# Shaping a minibinder for an AraC family regulator

Our target was a bacterial AraC family transcriptional regulator.

Target sequence: MAYKLKAVTIRTNNSKEGIRKIAELWRDILTGKLPLLSDGIVPVSQYSNYESDEKGDYDISIVGVKHNFFEDMEKEVKKGLYKKYEAVDENGNVEMCTKKVWENVWNDSHSGILKRAFTIDYESSVPAEFSKDGKAHCYLYIAVK

Starting binder: NYNPRLPTKKEIEQIEKGADLFLKLLDGAKSNDEIKEIIRFVIKKYPGSKILFAYVIGPLYQQ

The two are predicted to dock like this:
């Protein structure tokens, strides 16, 4: 499908060096040194190739998608193949959105409500400056068994 | 709710300055909490760099 036009991938596990690599790549993407972004293309984070579960190594990929990607993911949610998590921060604090959605995933997983497949998961983090409503948003699409 | 626009030239300037500052300070960080504090500091100093950190924060809140 054409909604995944380009991707940049690194292997990470929340290490300081992994964070450094992510920041360096995003600097180059956002400043135009790596022409991944163009009009109508949304960057999303893709988590894949899990070594085990949330505690192991995984790949993080930055993919450019078109809007129909989100329509397709909503269909996957309706089919029961994904669970969607969402948070909004009226004050534009994207960190608080990201914290809330991952806390919800953690709580649901530990209570047994969420049965994660650990295949491919997606995160869309939207700071207020890049949102249509001026608020911060974060969306997760978590693959389920 | 996302608006798929490119960063402005002013934002690009702040992203470059914010990234340079973040990467310099990162060498001294000893925990994910310190990395979060560095991010908050850099965003306060260079607000136009916030978009960079929107894509860095997720890994910090997992595990």
């Amino acid at each position: 499908m054409a909604y995944k036009l380009k991707a940049v991938t690194i292997r990470t596990n929340n290490s300081k060096e992994g964070i450094r690599k992510i920041a360096e790549l995003w600097r180059d993407i956002l400043t135009g040194k790596l022409p991944l972004l163009s009009d109508g293309i949304v960057p999303v984070s893709q988590y894949s190739n899990y070594e085990s579960d949330e505690k192991g190594d995984y790949d993080i990929s930055i993919v450019g998608v078109k809007h129909n990607f989100f329509e397709d993911m909503e269909k996957e949610v309706k089919k029961g193949l994904y669970k969607k998590y969402e948070a909004v921060d009226e004050n534009g604090n994207v960190e608080m959105c990201t914290k809330k959605v991952w806390e919800n995933v953690w709580n649901d997983s530990h209570s047994g409500i969420l049965k994660r497949a650990f295949t491919i998961d997606y995160e869309s983090s939207v700071p207020a400056e890049f949102s249509k409503d001026g608020k911060a948003h974060c969306y997760l699409y978590i693959a389920v068994k | 709710n996302y608006n798929p626009r490119l960063p402005t030239k002013k934002e690009i300037e702040q992203i470059e300055k914010g990234a340079d500052l973040f990467l310099k300070l990162l060498d001294g960080a000893k925990s994910n909490d310190e990395i979060k504090e560095i991010i908050r500091f850099v965003i306060k100093k260079y607000p136009g760099s916030k978009i960079l950190f929107a894509y860095v924060i997720g890994p910090l809140y997992q595990q």

Every structure and every change in binding described here was computed, with nothing measured in the lab.

## The binder's termini

Trial 1 was Q62I. The binder's Q62 hydrogen-bonded to target Y47 and rested against W102. The mutation left predicted target engagement comparable to the starting design, which remained the incumbent. Isoleucine touched both rings and target E54, suggesting that the hydrogen bond was dispensable.

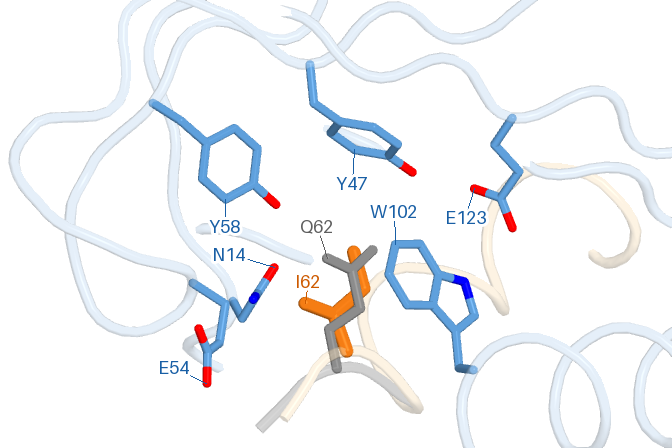
Q62I near target Y47, E54 and W102, with the old side chain gray, the new one orange and target residues blue. Each close-up shows one of several predicted models, with close polar atoms joined by dashes; the text counts only contacts that most of the models share.

Trial 2, Q62M, replaced the same glutamine beside target Y47 and W102. The prediction: no real change in binding. Methionine also reached target E54 and Y58, perhaps trading the hydrogen bond for equivalent packing.

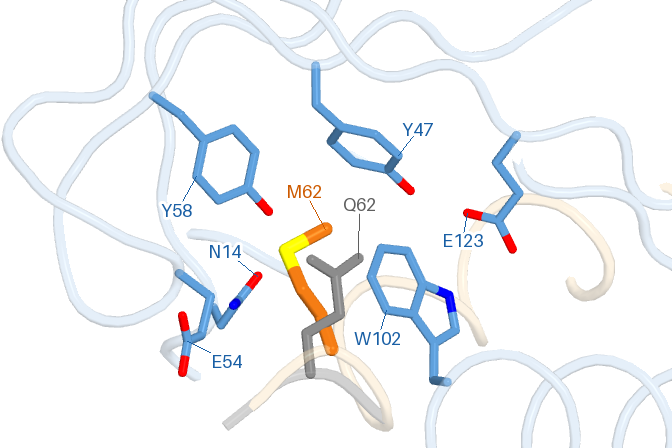
Q62M near target Y47, E54, Y58 and W102.

Trial 3 was N1H/Q63E. Binder N1 touched target H137 and hydrogen-bonded to Y139 and the K132 backbone, while binder Q63 only grazed the target. The pair was predicted to make the design bind no differently. Histidine preserved those contacts and glutamate stayed peripheral, which probably explains the tie.

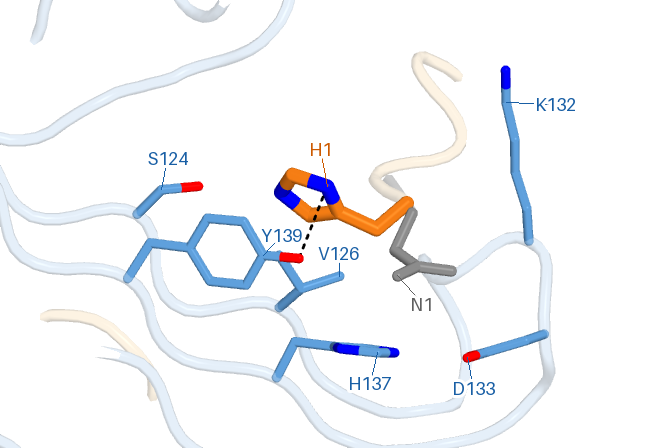
N1H near target K132, H137 and Y139.

## The helical face

Trial 4 was A54L/L60E. Binder A54 nestled against target V94 and P127, its backbone hydrogen-bonded to S125, and binder L60 covered target I19. Predicted engagement fell far below the incumbent's. The S125 bond disappeared, and glutamate scarcely reached I19. Leucine may have crowded a tight spot, or a charge may have suited the hydrophobic patch poorly.

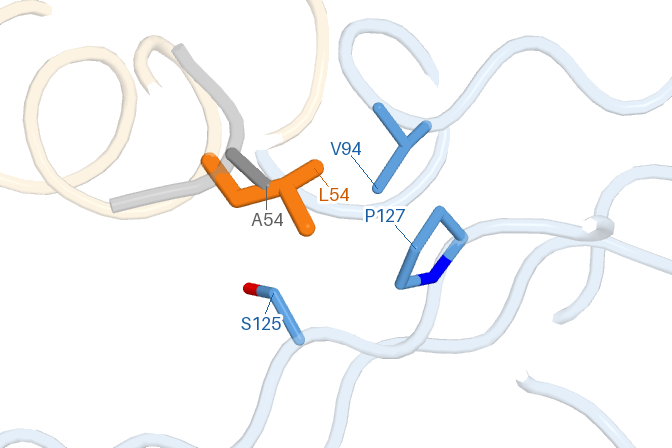
A54L near target V94, S125 and P127.

Trial 5 was A19S/Q62M. Binder A19 lay against target R27, and binder Q62 against target Y47 and W102. The prediction was a better binder, and this became the incumbent. Serine hydrogen-bonded to R27, while methionine packed as in trial 2. Since Q62M alone had been neutral, serine probably made the difference, alone or in concert with methionine.

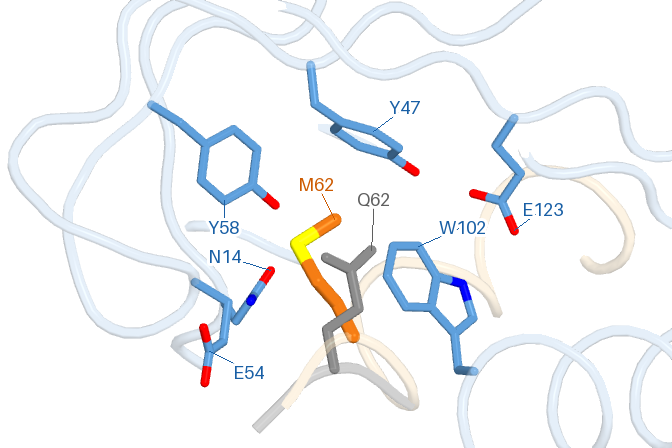
Q62M among target Y47, E54, Y58 and W102.

Trial 6, K36Y/G58W, changed two residues at the fringe: binder K36 brushed target E95, and binder G58 brushed target T98, W102 and E123. Together the mutations were predicted to make the design bind far worse. Tyrosine found no lasting partner, while tryptophan hydrogen-bonded to target Y47 and pressed against Y58 and W102. Those contacts did not explain the loss, though replacing glycine with so much bulk may have strained the fit.

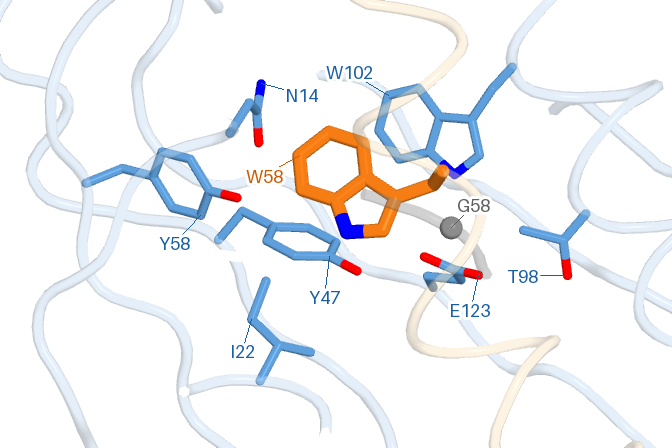
G58W near target Y47, Y58 and W102.

Trial 7 was D20E/Y55F. Binder D20 formed a salt bridge with target R27, and binder Y55 lay among target W26, L30, P43, S125 and P127. Predicted engagement was reduced relative to the incumbent. Glutamate lost the bridge, neighboring binder S19 lost its hydrogen bond, and phenylalanine kept only W26 and P43. Either seemingly conservative swap could have been responsible.

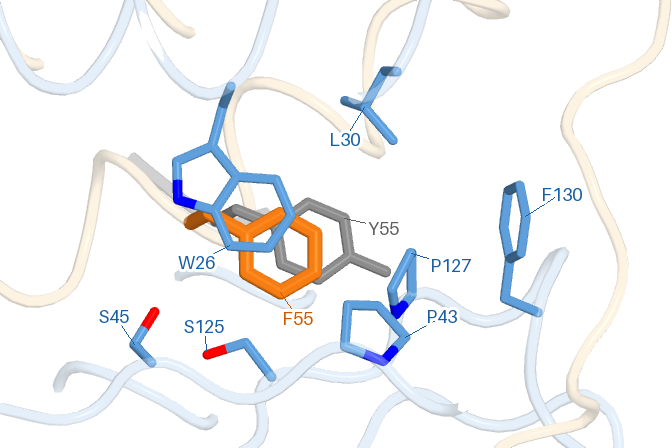
Y55F near target W26, L30, P43, S125 and P127.

Trial 8 was P59N/M62L. Binder P59 touched target I22, and binder M62 touched target Y47, E54, Y58 and W102. The computed result: a worse binder. Asparagine kept I22 and hydrogen-bonded to target Y58, but leucine met only target N14 and W102. The branched side chain may have lacked methionine's reach, although the two mutations were not tested separately.

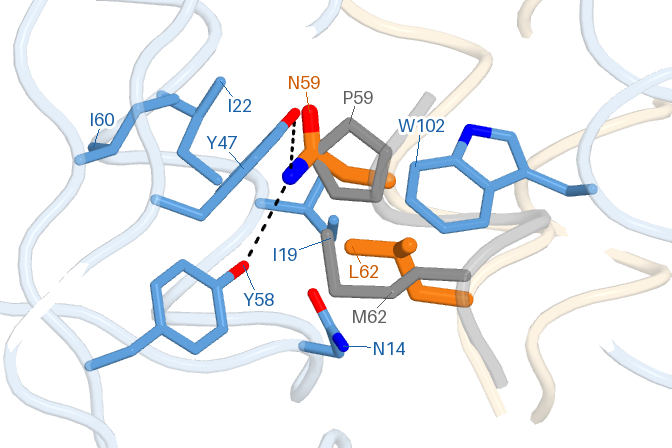
P59N/M62L near target N14, I22, Y47, Y58 and W102.

Trial 9 was L23Q/A29Q. Binder L23 lay across target R20 and E24, and the backbone of binder A29 hydrogen-bonded to target K16. The design was expected to bind no differently. Q23 added a hydrogen bond to R20 while Q29 let go of K16, so gain and loss may have cancelled.

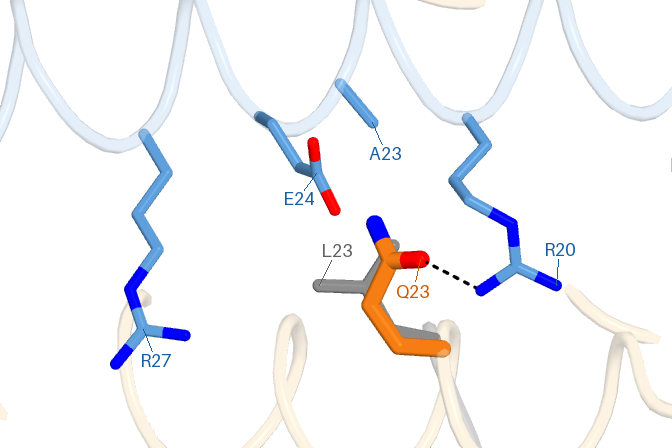
L23Q near target R20 and E24.

## Helix 3 beside target E95 and T98

Trial 10, I57V, shortened a binder side chain resting on target E95 and T98. Predicted engagement was comparable to the incumbent's. Valine kept both contacts, so the extra methyl group apparently contributed little.

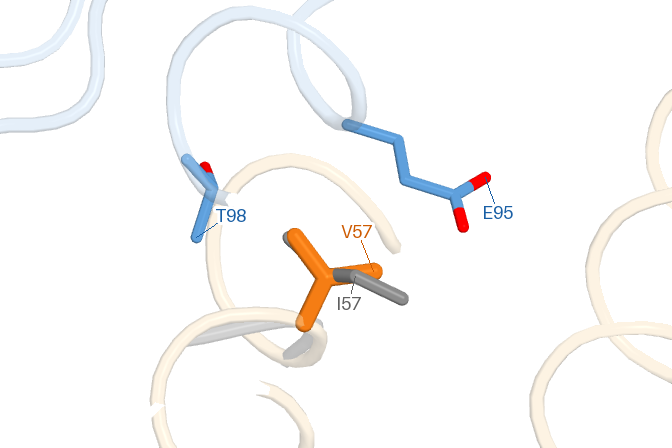
I57V near target E95 and T98.

Trial 11, I57Y, enlarged that same isoleucine over target E95 and T98. This gave a better predicted binder, and I57Y joined A19S/Q62M in the incumbent. Tyrosine retained both neighbors and extended to target V94, plausibly burying more hydrophobic surface. Binder S19 lost its hydrogen bond to target R27 here, so that bond was apparently not essential.

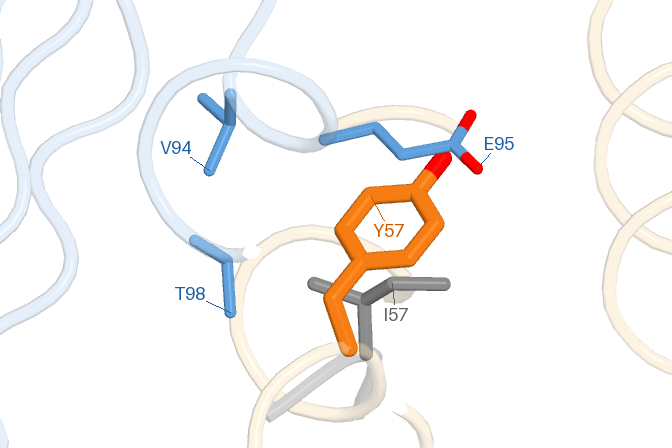
I57Y near target V94, E95 and T98.

## Helix 1 and the end of helix 3

Trial 12 was E11V, at a binder glutamate that only skimmed target E129 and F130. The mutation was predicted to make the design bind no differently. Valine made no persistent contact, suggesting that this position lay outside the working interface.

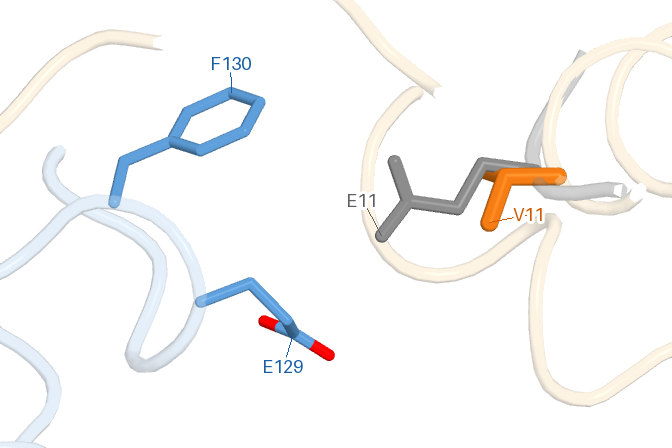
E11V near target E129 and F130.

Trial 13 was L23D/Y61A. Binder L23 touched target R20 and E24, while binder Y61 hydrogen-bonded to target E95 and lay along T98, K99 and W102. Modelled engagement stayed comparable to the incumbent's. Aspartate formed a salt bridge with R20, though close to the like-charged E24, and alanine kept only W102. Either the bridge compensated, or the tyrosine mattered less than its contacts implied.

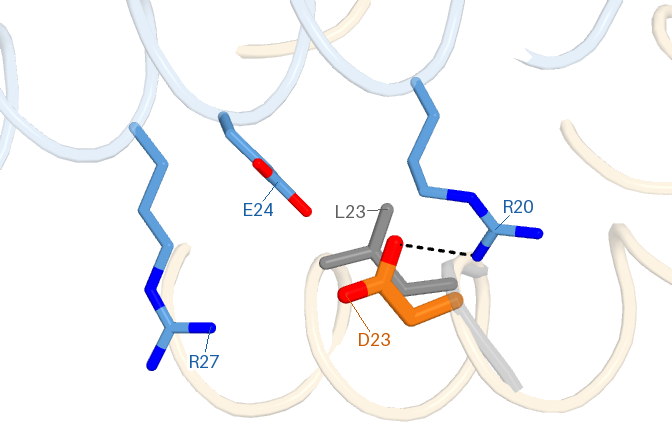
L23D near target R20, E24 and R27.

Trial 14, Y61D, changed only that tyrosine along target E95, T98, K99 and W102. The prediction: a worse binder. Aspartate hydrogen-bonded to T98 and the K99 backbone and still touched W102. Because alanine had been tolerated, albeit alongside L23D, a negative charge near target E95 seemed a likelier cause than the missing ring alone.

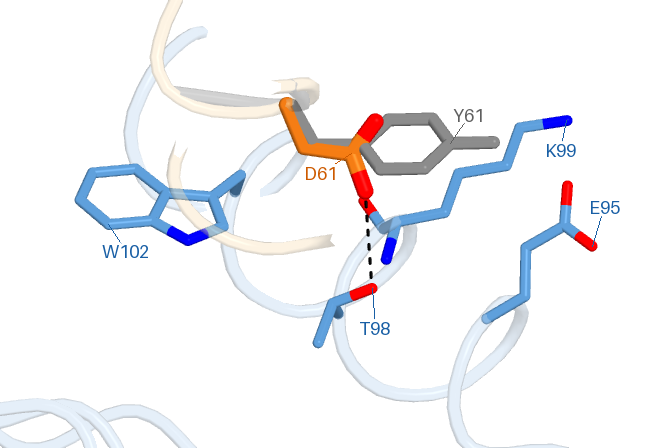
Y61D near target E95, T98, K99 and W102.

Trial 15, P59A, removed the binder proline resting on target I22. The design was predicted to bind much as before. Alanine made only glancing contacts, so the proline's packing seemed expendable.

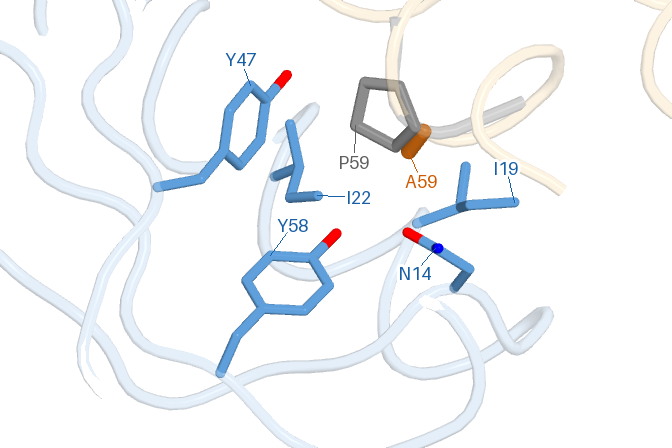
P59A near target I19, I22 and Y58.

## The N-terminal loop

Trial 16 was P7N, where the binder's proline touched target L30 and F130. Predicted engagement was comparable to the incumbent's. Asparagine hydrogen-bonded to the L30 backbone, perhaps making up for the lost packing.

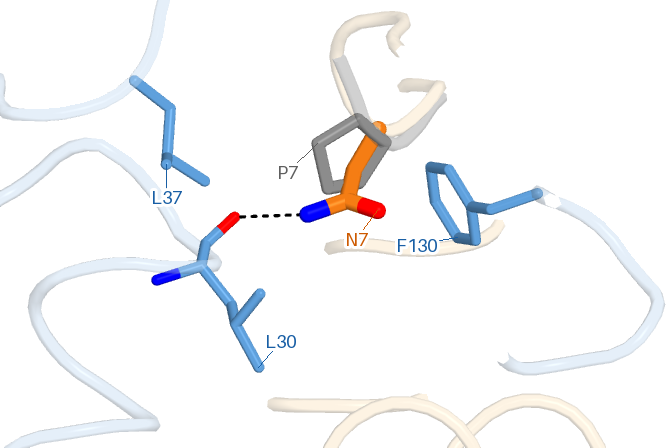
P7N near target L30, L37 and F130.

Trial 17 was N1Q/P4F. Binder N1 met target K132, H137 and Y139, and binder P4 sat on target G40 and I41. The computed result was a better binder, and both mutations entered the incumbent. Glutamine exchanged the Y139 hydrogen bond for one to the target's D133 backbone. Phenylalanine settled against target L37, P43 and F130, and binder Y2 gained a hydrogen bond to the target's S125 backbone. Covering that hydrophobic patch was a plausible reason, though either mutation could have contributed.

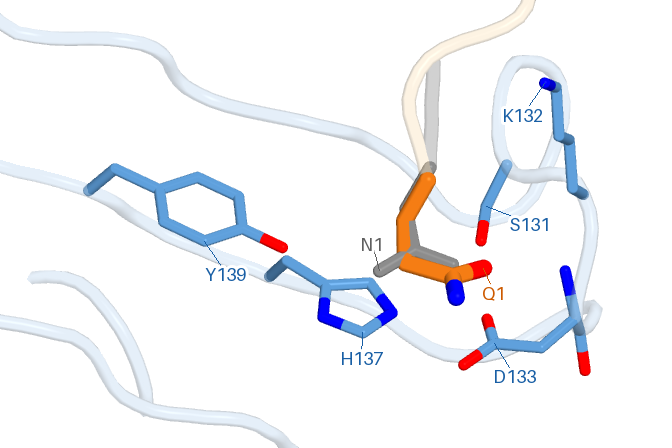
N1Q near target K132, D133, H137 and Y139.

Trial 18 was F4L/I12V. Binder F4 occupied the target's L37, P43 and F130 patch, and binder I12 touched target T31. The pair was predicted to make the design bind worse. Valine kept T31, whereas leucine hardly reached the target. That pointed toward a need for the aromatic ring, without isolating it.

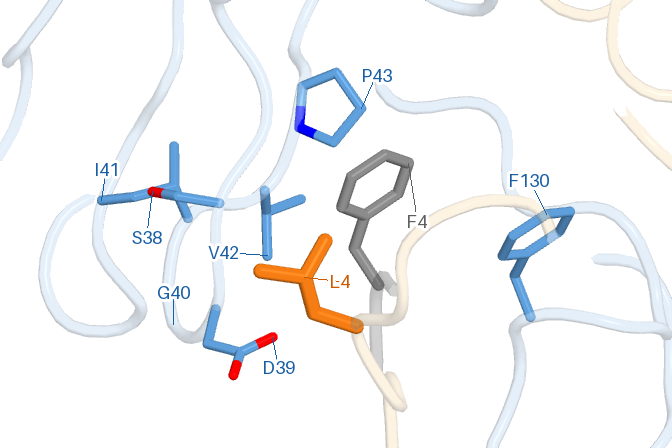
F4L near target I41, P43 and F130.

## The whole interface

The best design was the incumbent from trial 17, carrying N1Q/P4F/A19S/I57Y/Q62M. It was predicted to bind far better than the starting design, with a confidently modelled interface.

Final binder: QYNFRLPTKKEIEQIEKGSDLFLKLLDGAKSNDEIKEIIRFVIKKYPGSKILFAYVYGPLYMQ

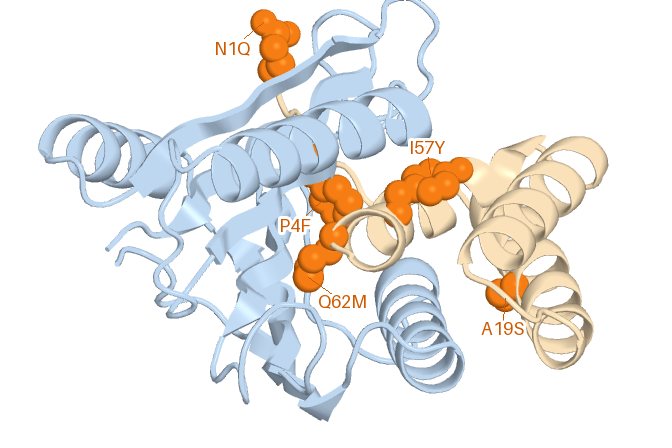
The final complex, with the target pale blue, the binder pale orange and side chains that differ from the start as orange spheres.

So what did this target want? In the binder's N-terminal loop, the predictions favored phenylalanine at position 4 against target L37, P43 and F130, together with glutamine at position 1 beside target D133. On helix 1, they favored serine at 19 and aspartate at 20, both facing target R27. On helix 3, they favored tyrosine at 55 by target W26, tyrosine at 57 reaching target V94, and flexible methionine at 62 by target Y47 and W102. Of these preferences, only tyrosine at 57 was shown by a single mutation. Binder positions 7, 11, 23 and 59 looked more forgiving.

The predictions argued against aspartate at binder position 61 and, from paired mutations, against bulk at 54 or 58 and a negative charge at 60. Overall, they favored aromatic rings where the target appeared to offer hydrophobic surface with room to spare, and small residues where the fit already looked close.